# Mutations in a nanobody designed against PilZ

The target is the type IV pilus assembly protein PilZ from Archangiaceae.

Target sequence: MTGPERRRHRRFRVRLSVQFLRGEVEVAGEIFNISCSGCLLVTPVALKPGEQVAVHLPSLGSQLMSFRVVRVRPVGPWFAVATAFEPNLPSEAALEELATREPASDDEPEHLF

Starting nanobody, numbered sequentially along the chain: QLQLVESGGGLVQAGGSLRLSCTASGFTGIMGWFRQGPGKEREFVASILWGAGFAYYADSVKGRFTISRDNAKNTLYLQMNSLKSEDTAVYYCAAVVRFDDDSGTHEDAYDYWGKGTRVTVSS

Structure prediction before any mutation:
Amino acid sequence: MTGPERRRHRRFRVRLSVQFLRGEVEVAGEIFNISCSGCLLVTPVALKPGEQVAVHLPSLGSQLMSFRVVRVRPVGPWFAVATAFEPNLPSEAALEELATREPASDDEPEHLF
Amino acid sequence: QLQLVESGGGLVQAGGSLRLSCTASGFTGIMGWFRQGPGKEREFVASILWGAGFAYYADSVKGRFTISRDNAKNTLYLQMNSLKSEDTAVYYCAAVVRFDDDSGTHEDAYDYWGKGTRVTVSS
């Protein structure tokens, strides 16, 4: 469940708007990339490493997925949050289909992502 | 290299409205508006993610300002309604953040800034 990483799990660049639950409060966020093991989530809420949140991802055929916060980096009023999925991992086929619908289609300099 | 060009500033009476624009070449990341009033430090105004629903506002502008983004035109907008004299400032468009730094010491969230557009609200 650890290690969101890149080399074992293909990472898909996406721009997917999501809502997630922190307790019973819905909070907005956007996923900037995603793999079978985790995603990069940008959100206005200061999450903490180790915190778990439930994310609505109907695009992946599930109502809620549990994300564990691995790292948090502030980005102006936003926080860039590296997460790991627990316990249900999305399939790579589902992620390929998602990336077709929600692509990050710009040319990105290496330093942006 | 990303370049940000603001426009739409001007003189307006209190209670009036203005719409600022910022054109950004070829970018799909995070963008936002900041402002600096006379003798004041630069402050956050509003920011928006790529997706249509996720905007964040400073408390001082909530309900009066609306940020939006036309992703096809790479243009960021700030609709400013019910303007007050304290909204007088130079408004800056800002964009881009590095997500590849996992040292935990990356302090600057916005790497690219426009030159600003001046808004003056007269009483």

All structures and outcomes here are computed predictions, not laboratory measurements.

## Round 1: F54G

Binder Phe54, in the second complementarity-determining region (CDR2), becomes glycine. The starting design cannot be placed reliably on the target, so its contacts are unknown. The mutation is disfavored by the calculation, and the start remains the parent sequence, the best design so far. The variant's placement is also uncertain, leaving no contacts to explain the result.

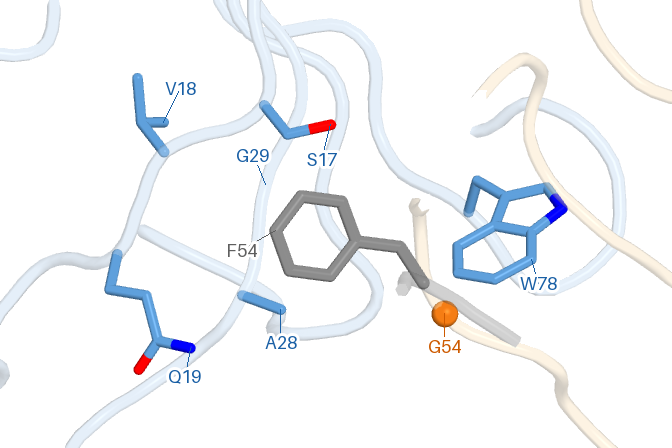
F54G, with the old side chain in gray, the new residue in orange, and target residues including Ala28, Gly29 and Trp78 in blue. These views use one predicted model apiece and draw its polar contacts as dashes; the discussion ignores those that don't recur across predictions.

## Round 2: F54I

The same Phe54 now becomes isoleucine. The result is a large predicted gain, and F54I enters the parent sequence. The nanobody adopts a defined position, with Ile54 against target Ala28, Gly29 and Trp78. A compact, branched hydrophobic group probably fits these strand residues better than a ring, while supplying packing that glycine cannot.

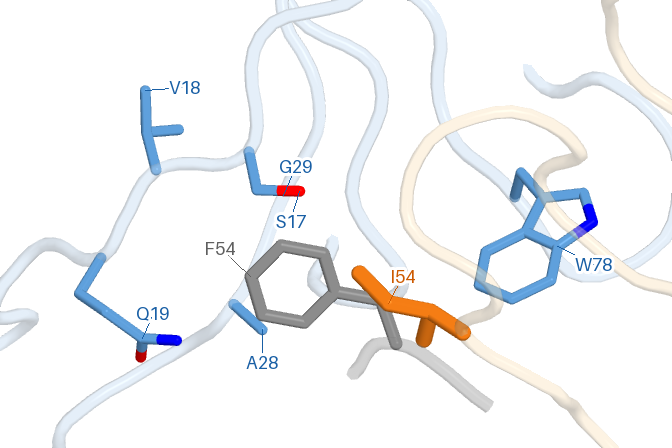
F54I beside target Ala28, Gly29 and Trp78.

## Round 3: V96N

Binder Val96, in CDR3, rests against target Val75 and is replaced by asparagine. The variant is less likely to bind, by the model, and is dropped. Asn96 still meets Val75, but binder Leu49 loses contact with target Glu30. A polar amide is plausibly a poor partner for a valine, which offers it no side-chain hydrogen bond.

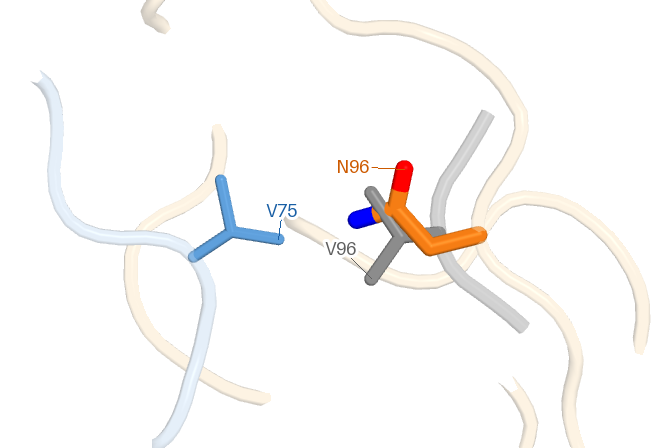
V96N beside target Val75.

## Round 4: H106K

Lysine replaces binder His106, a CDR3 residue hydrogen-bonded to the backbone of target Gly76. The prediction is essentially unchanged, and the parent sequence stands. Lys106 finds no lasting partner, and binder Leu49 again parts from target Glu30, which suggests that neither lost contact is essential.

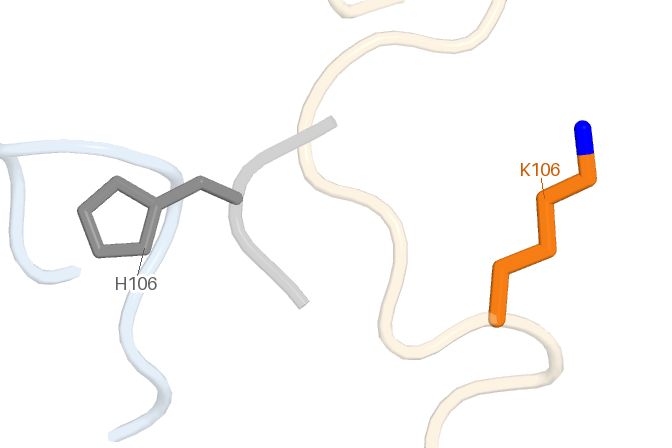
H106K, with the old binder laid onto the new pose and no target residue close enough to draw.

## Round 5: I54Y

Binder Ile54, which lies against target Ala28, Gly29 and Trp78, becomes tyrosine. This is a predicted loss, so isoleucine stays. Tyr54 keeps Ala28 and Trp78 but exchanges Gly29 for target Pro44. Target Glu30 also loses its contact with binder Leu49 and its hydrogen bond to the backbone of binder Ala52. Since phenylalanine likewise fares worse than isoleucine, an aromatic ring may be too bulky for CDR2 to sit closely.

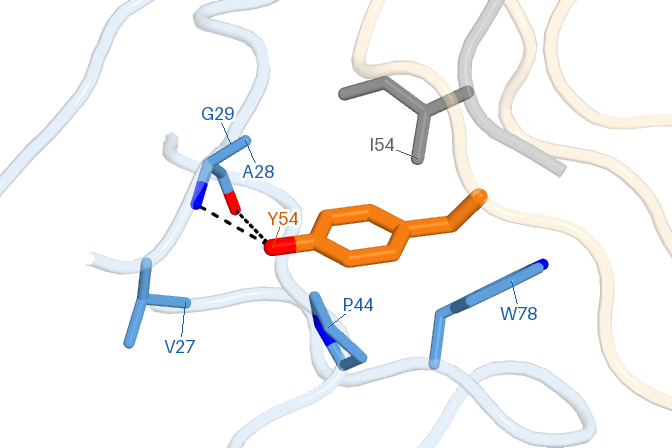
I54Y among target Ala28, Gly29, Pro44 and Trp78.

## Round 6: S103T

Binder Ser103, in CDR3, only grazes target Arg73, and mutation to threonine adds a methyl group. The calculation shows no clear preference, so serine is retained. The nanobody shifts, Thr103 brushes target Arg71, and binder Leu49 leaves target Glu30. The position appears too peripheral for so small a change to matter.

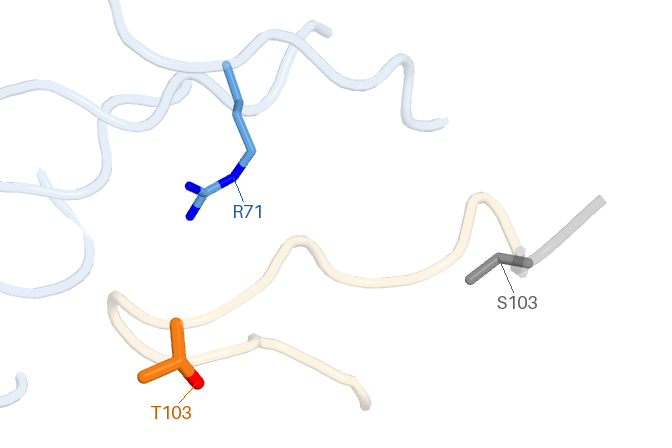
S103T near target Arg71, with the old binder laid onto the new pose.

## Round 7: A52R

Arginine replaces binder Ala52, a CDR2 residue that touches target Glu30 and hydrogen-bonds to it through its own backbone. The mutation is strongly disfavored by the calculation and is discarded. The nanobody no longer has a reliable placement. Although arginine could in principle pair with glutamate, its bulk may prevent the close backbone approach that alanine allows.

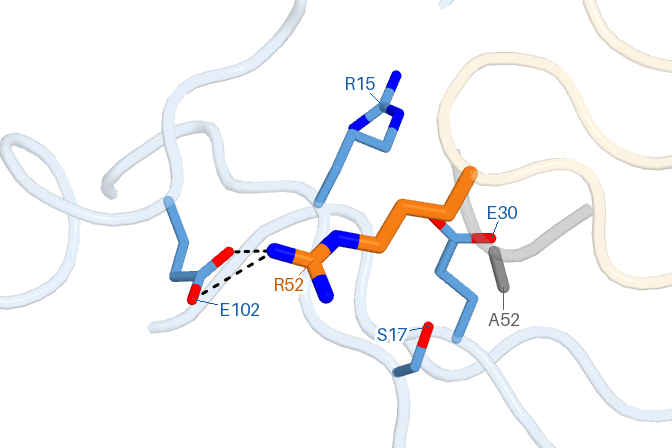
A52R with target Arg15, Ser17, Glu30 and Glu102.

## Round 8: V97E

Binder Val97, in CDR3, contacts His111 in the target's C-terminal loop and becomes glutamate. The variant is about as likely to bind, by the model, and is not adopted. Glu97 has no consistent target contact, but the nanobody shifts and its Asp102 forms a salt bridge with target Arg71. That pairing may offset the lost packing.

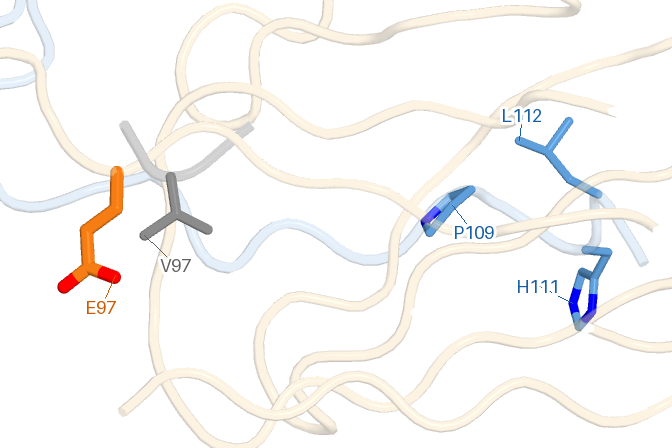
V97E with target Pro109, His111 and Leu112.

## Round 9: S47W

Binder Ser47, just before CDR2, sits against target Pro77 and Trp78 and hydrogen-bonds to the latter. Replacing it with tryptophan brings a large predicted loss, and the parent sequence is kept. No dependable arrangement of the complex emerges. The likely cause is that an indole overfills a space suited to serine, while also removing the hydroxyl.

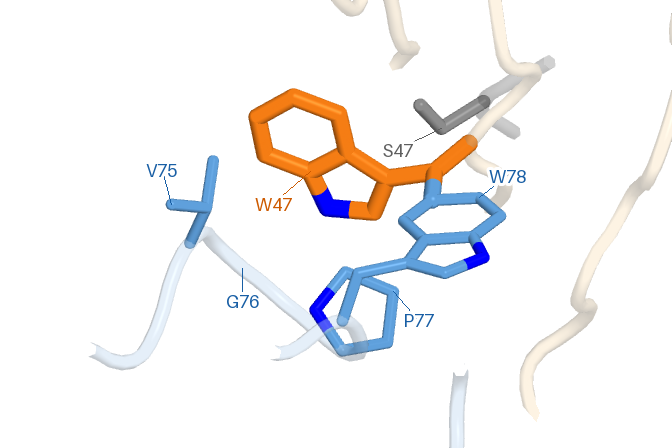
S47W with target Val75, Gly76, Pro77 and Trp78.

## Round 10: F99L

Leucine replaces binder Phe99, a CDR3 residue that touches target Phe32, Val75, Ala80 and Leu112 and whose backbone hydrogen-bonds to target Arg73. The mutation is favored by the calculation, and the parent sequence becomes F54I/F99L.

Leu99 keeps Phe32 and Val75, gives up the other contacts and reaches target Leu40. Binder Ile30 gains target Val42 and binder Leu49 gains target Phe32, while binder Ala52 and Ile54 lose their packing against target Glu30 and Gly29, respectively. The smaller side chain may let its neighbors settle more closely onto this hydrophobic face.

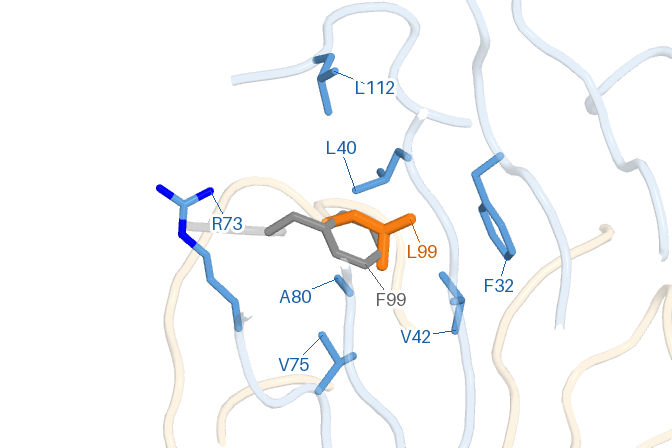
F99L among target residues including Phe32, Leu40, Val75 and Ala80.

## Round 11: I54L

Binder Ile54, now touching target Ala28 and Trp78, becomes its isomer leucine. There is no clear predicted gain or loss, and isoleucine stays. Leu54 keeps both partners and adds target Pro44. Binder Thr28 also gains a hydrogen bond to target Glu108, and binder Val97 meets target Leu112. These extra contacts bring no evident benefit, and either aliphatic side chain seems to fit.

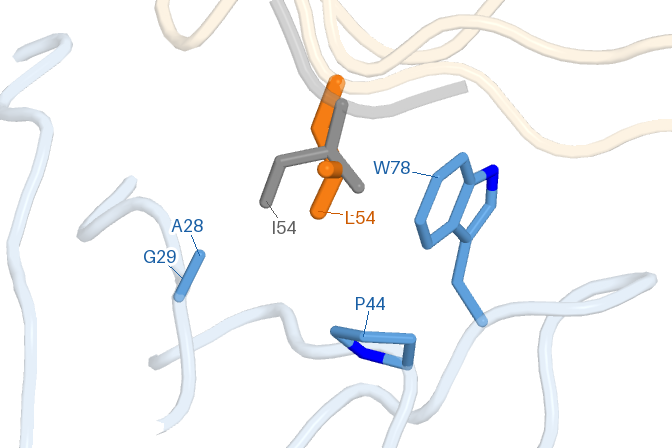
I54L with target Ala28, Gly29, Pro44 and Trp78.

## Round 12: V97T

Binder Val97, which in this parent sequence rests on target Pro109, becomes threonine. The variant is more likely to bind, by the model, making F54I/V97T/F99L the parent sequence.

Thr97 still rests on Pro109, and the new contacts arise in CDR1. Binder Phe27 also meets Pro109, while binder Thr28 hydrogen-bonds to target Glu108 and the backbone of target Ser105. Binder Leu49 loses target Phe32, and the backbone of binder Asp100 loses its bond to target Arg73. Threonine may suit this acidic loop because it adds polarity while keeping valine's shape, without the length or negative charge of glutamate.

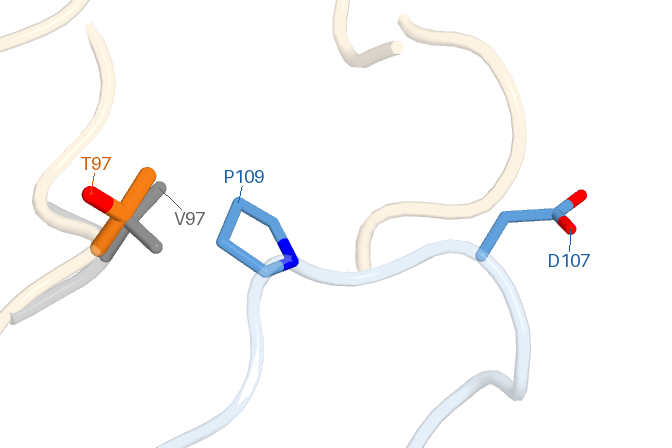
V97T beside target Asp107 and Pro109.

## Round 13: R98Y

Tyrosine replaces binder Arg98, a CDR3 residue whose backbone hydrogen-bonds to target Arg73. The calculation disfavors the mutation, so arginine remains. Tyr98 makes no persistent contact and the nanobody shifts. Binder Gly26 loses its backbone bond to target Ser105, and binder Phe27 leaves target Glu108 and Pro109. The arginine side chain may act indirectly, supporting a loop arrangement that keeps CDR1 on the target.

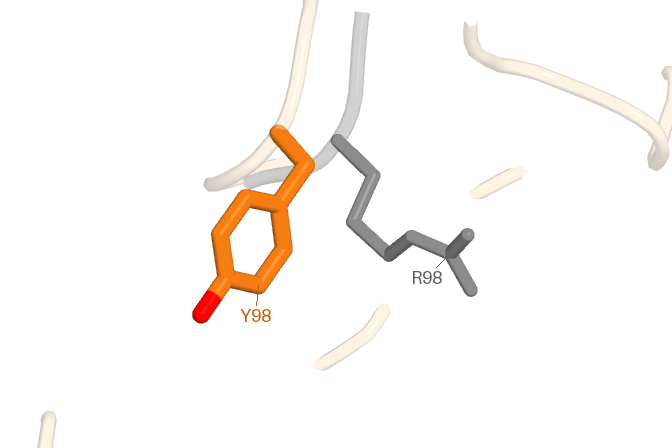
R98Y, with the old binder laid onto the new pose and no target residue near enough to show.

## Round 14: I30F

Binder Ile30, in CDR1, nestles among target Phe32, Val42 and Trp78 and is changed to phenylalanine. The variant is far less likely to bind, by the model, and is set aside. It cannot be positioned with confidence. Both residues are hydrophobic, so the probable difficulty is shape, with a rigid ring failing to fit where isoleucine does.

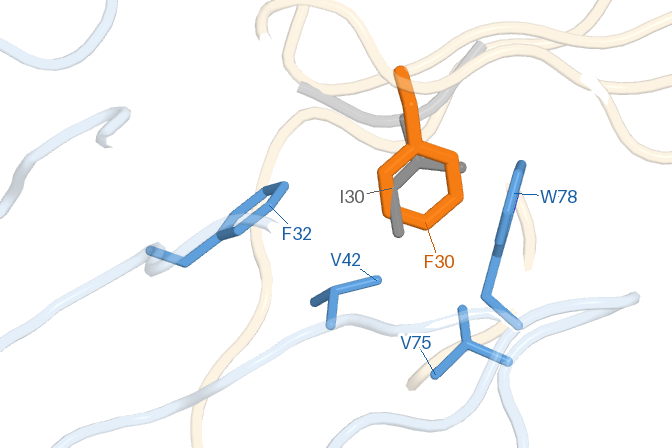
I30F among target Phe32, Val42, Val75 and Trp78.

## Round 15: I54L

Leucine again replaces binder Ile54, which in the current parent sequence contacts target Ala28, Gly29 and Trp78. The calculation rates the two about equally, and isoleucine is kept. Leu54 trades Gly29 for target Pro44, binder Arg98 loses its backbone bond to target Arg73, and binder Tyr110 leaves target Pro77. This mutation is thus neutral whether contacts elsewhere appear or vanish, a reason not to read much into any one of them.

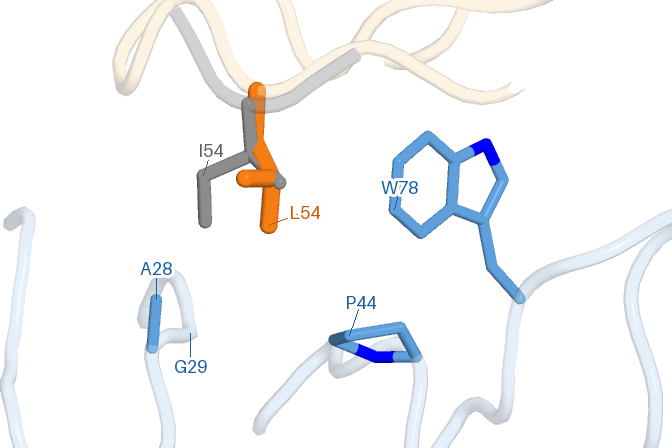
I54L beside target Ala28, Gly29, Pro44 and Trp78.

## Round 16: T28R

Arginine replaces binder Thr28 in CDR1. The threonine's backbone hydrogen-bonds to target Arg15 and Glu108, and its hydroxyl to Glu108 and the backbone of target Ser105. Predicted binding is about the same, and the parent sequence stands.

Arg28 lies against Arg15 and keeps only the backbone bond to Glu108. Binder Leu49, Gly51 and Ile54 gain contacts with target Phe32, Ser17 and Pro44, respectively, while binder Phe27, Ile30 and Ala52 lose packing against target Pro109, Phe32 and Glu30. These changes may roughly cancel.

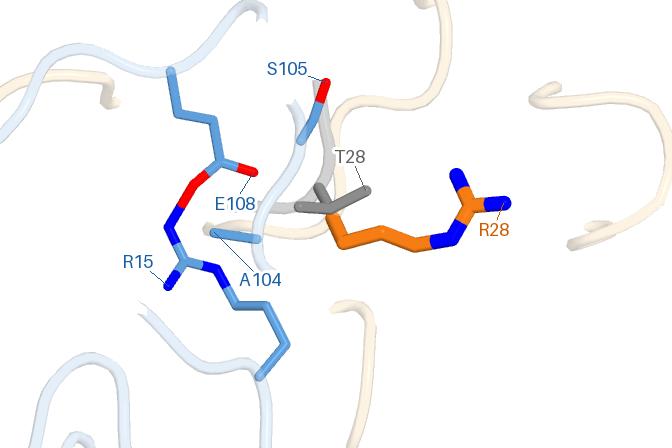
T28R with target Arg15, Ala104, Ser105 and Glu108.

## The resulting design: F54I/V97T/F99L

The best design overall carries F54I/V97T/F99L. It is a large predicted gain over the start, and its interface is modelled with moderate confidence.

Final sequence: QLQLVESGGGLVQAGGSLRLSCTASGFTGIMGWFRQGPGKEREFVASILWGAGIAYYADSVKGRFTISRDNAKNTLYLQMNSLKSEDTAVYYCAAVTRLDDDSGTHEDAYDYWGKGTRVTVSS

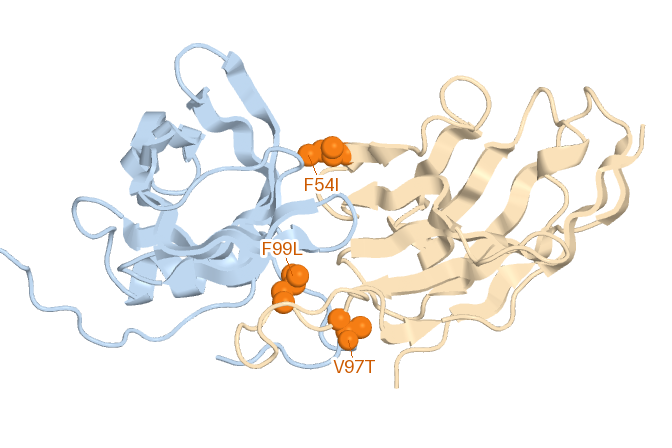
The whole final complex, with the target in pale blue, the binder in pale orange and the F54I/V97T/F99L side chains as orange spheres.

## What the predictions favor against PilZ

The predictions favor medium-sized aliphatic side chains on the target's hydrophobic strands. Binder Ile30 and Leu99 together cover target Phe32, Leu40, Val42, Val75 and Trp78, and binder Val96 adds nonpolar contact with Val75. At binder position 54, isoleucine or leucine suits target Ala28 and Trp78.

Small residues are favored where the chains approach closely: binder Ser47 at target Pro77 and Trp78, and binder Ala52 at target Glu30. Binder Phe44, Leu49, Tyr56 and Tyr110 also pack around Pro77 or Trp78, though their preferences are untested. The target's C-terminal loop is met by hydrogen bonds and packing from binder residues 26 to 29, and by position 97, where threonine does best of the residues tried. Binder positions 28, 103 and 106 tolerate the mutations made there without benefit.

The calculation argues against aromatic rings at binder positions 30, 54, 98 and 99, a polar amide at 96, and bulky replacements at 47 and 52. The largest predicted losses all come from enlarging a residue that already sits against the target.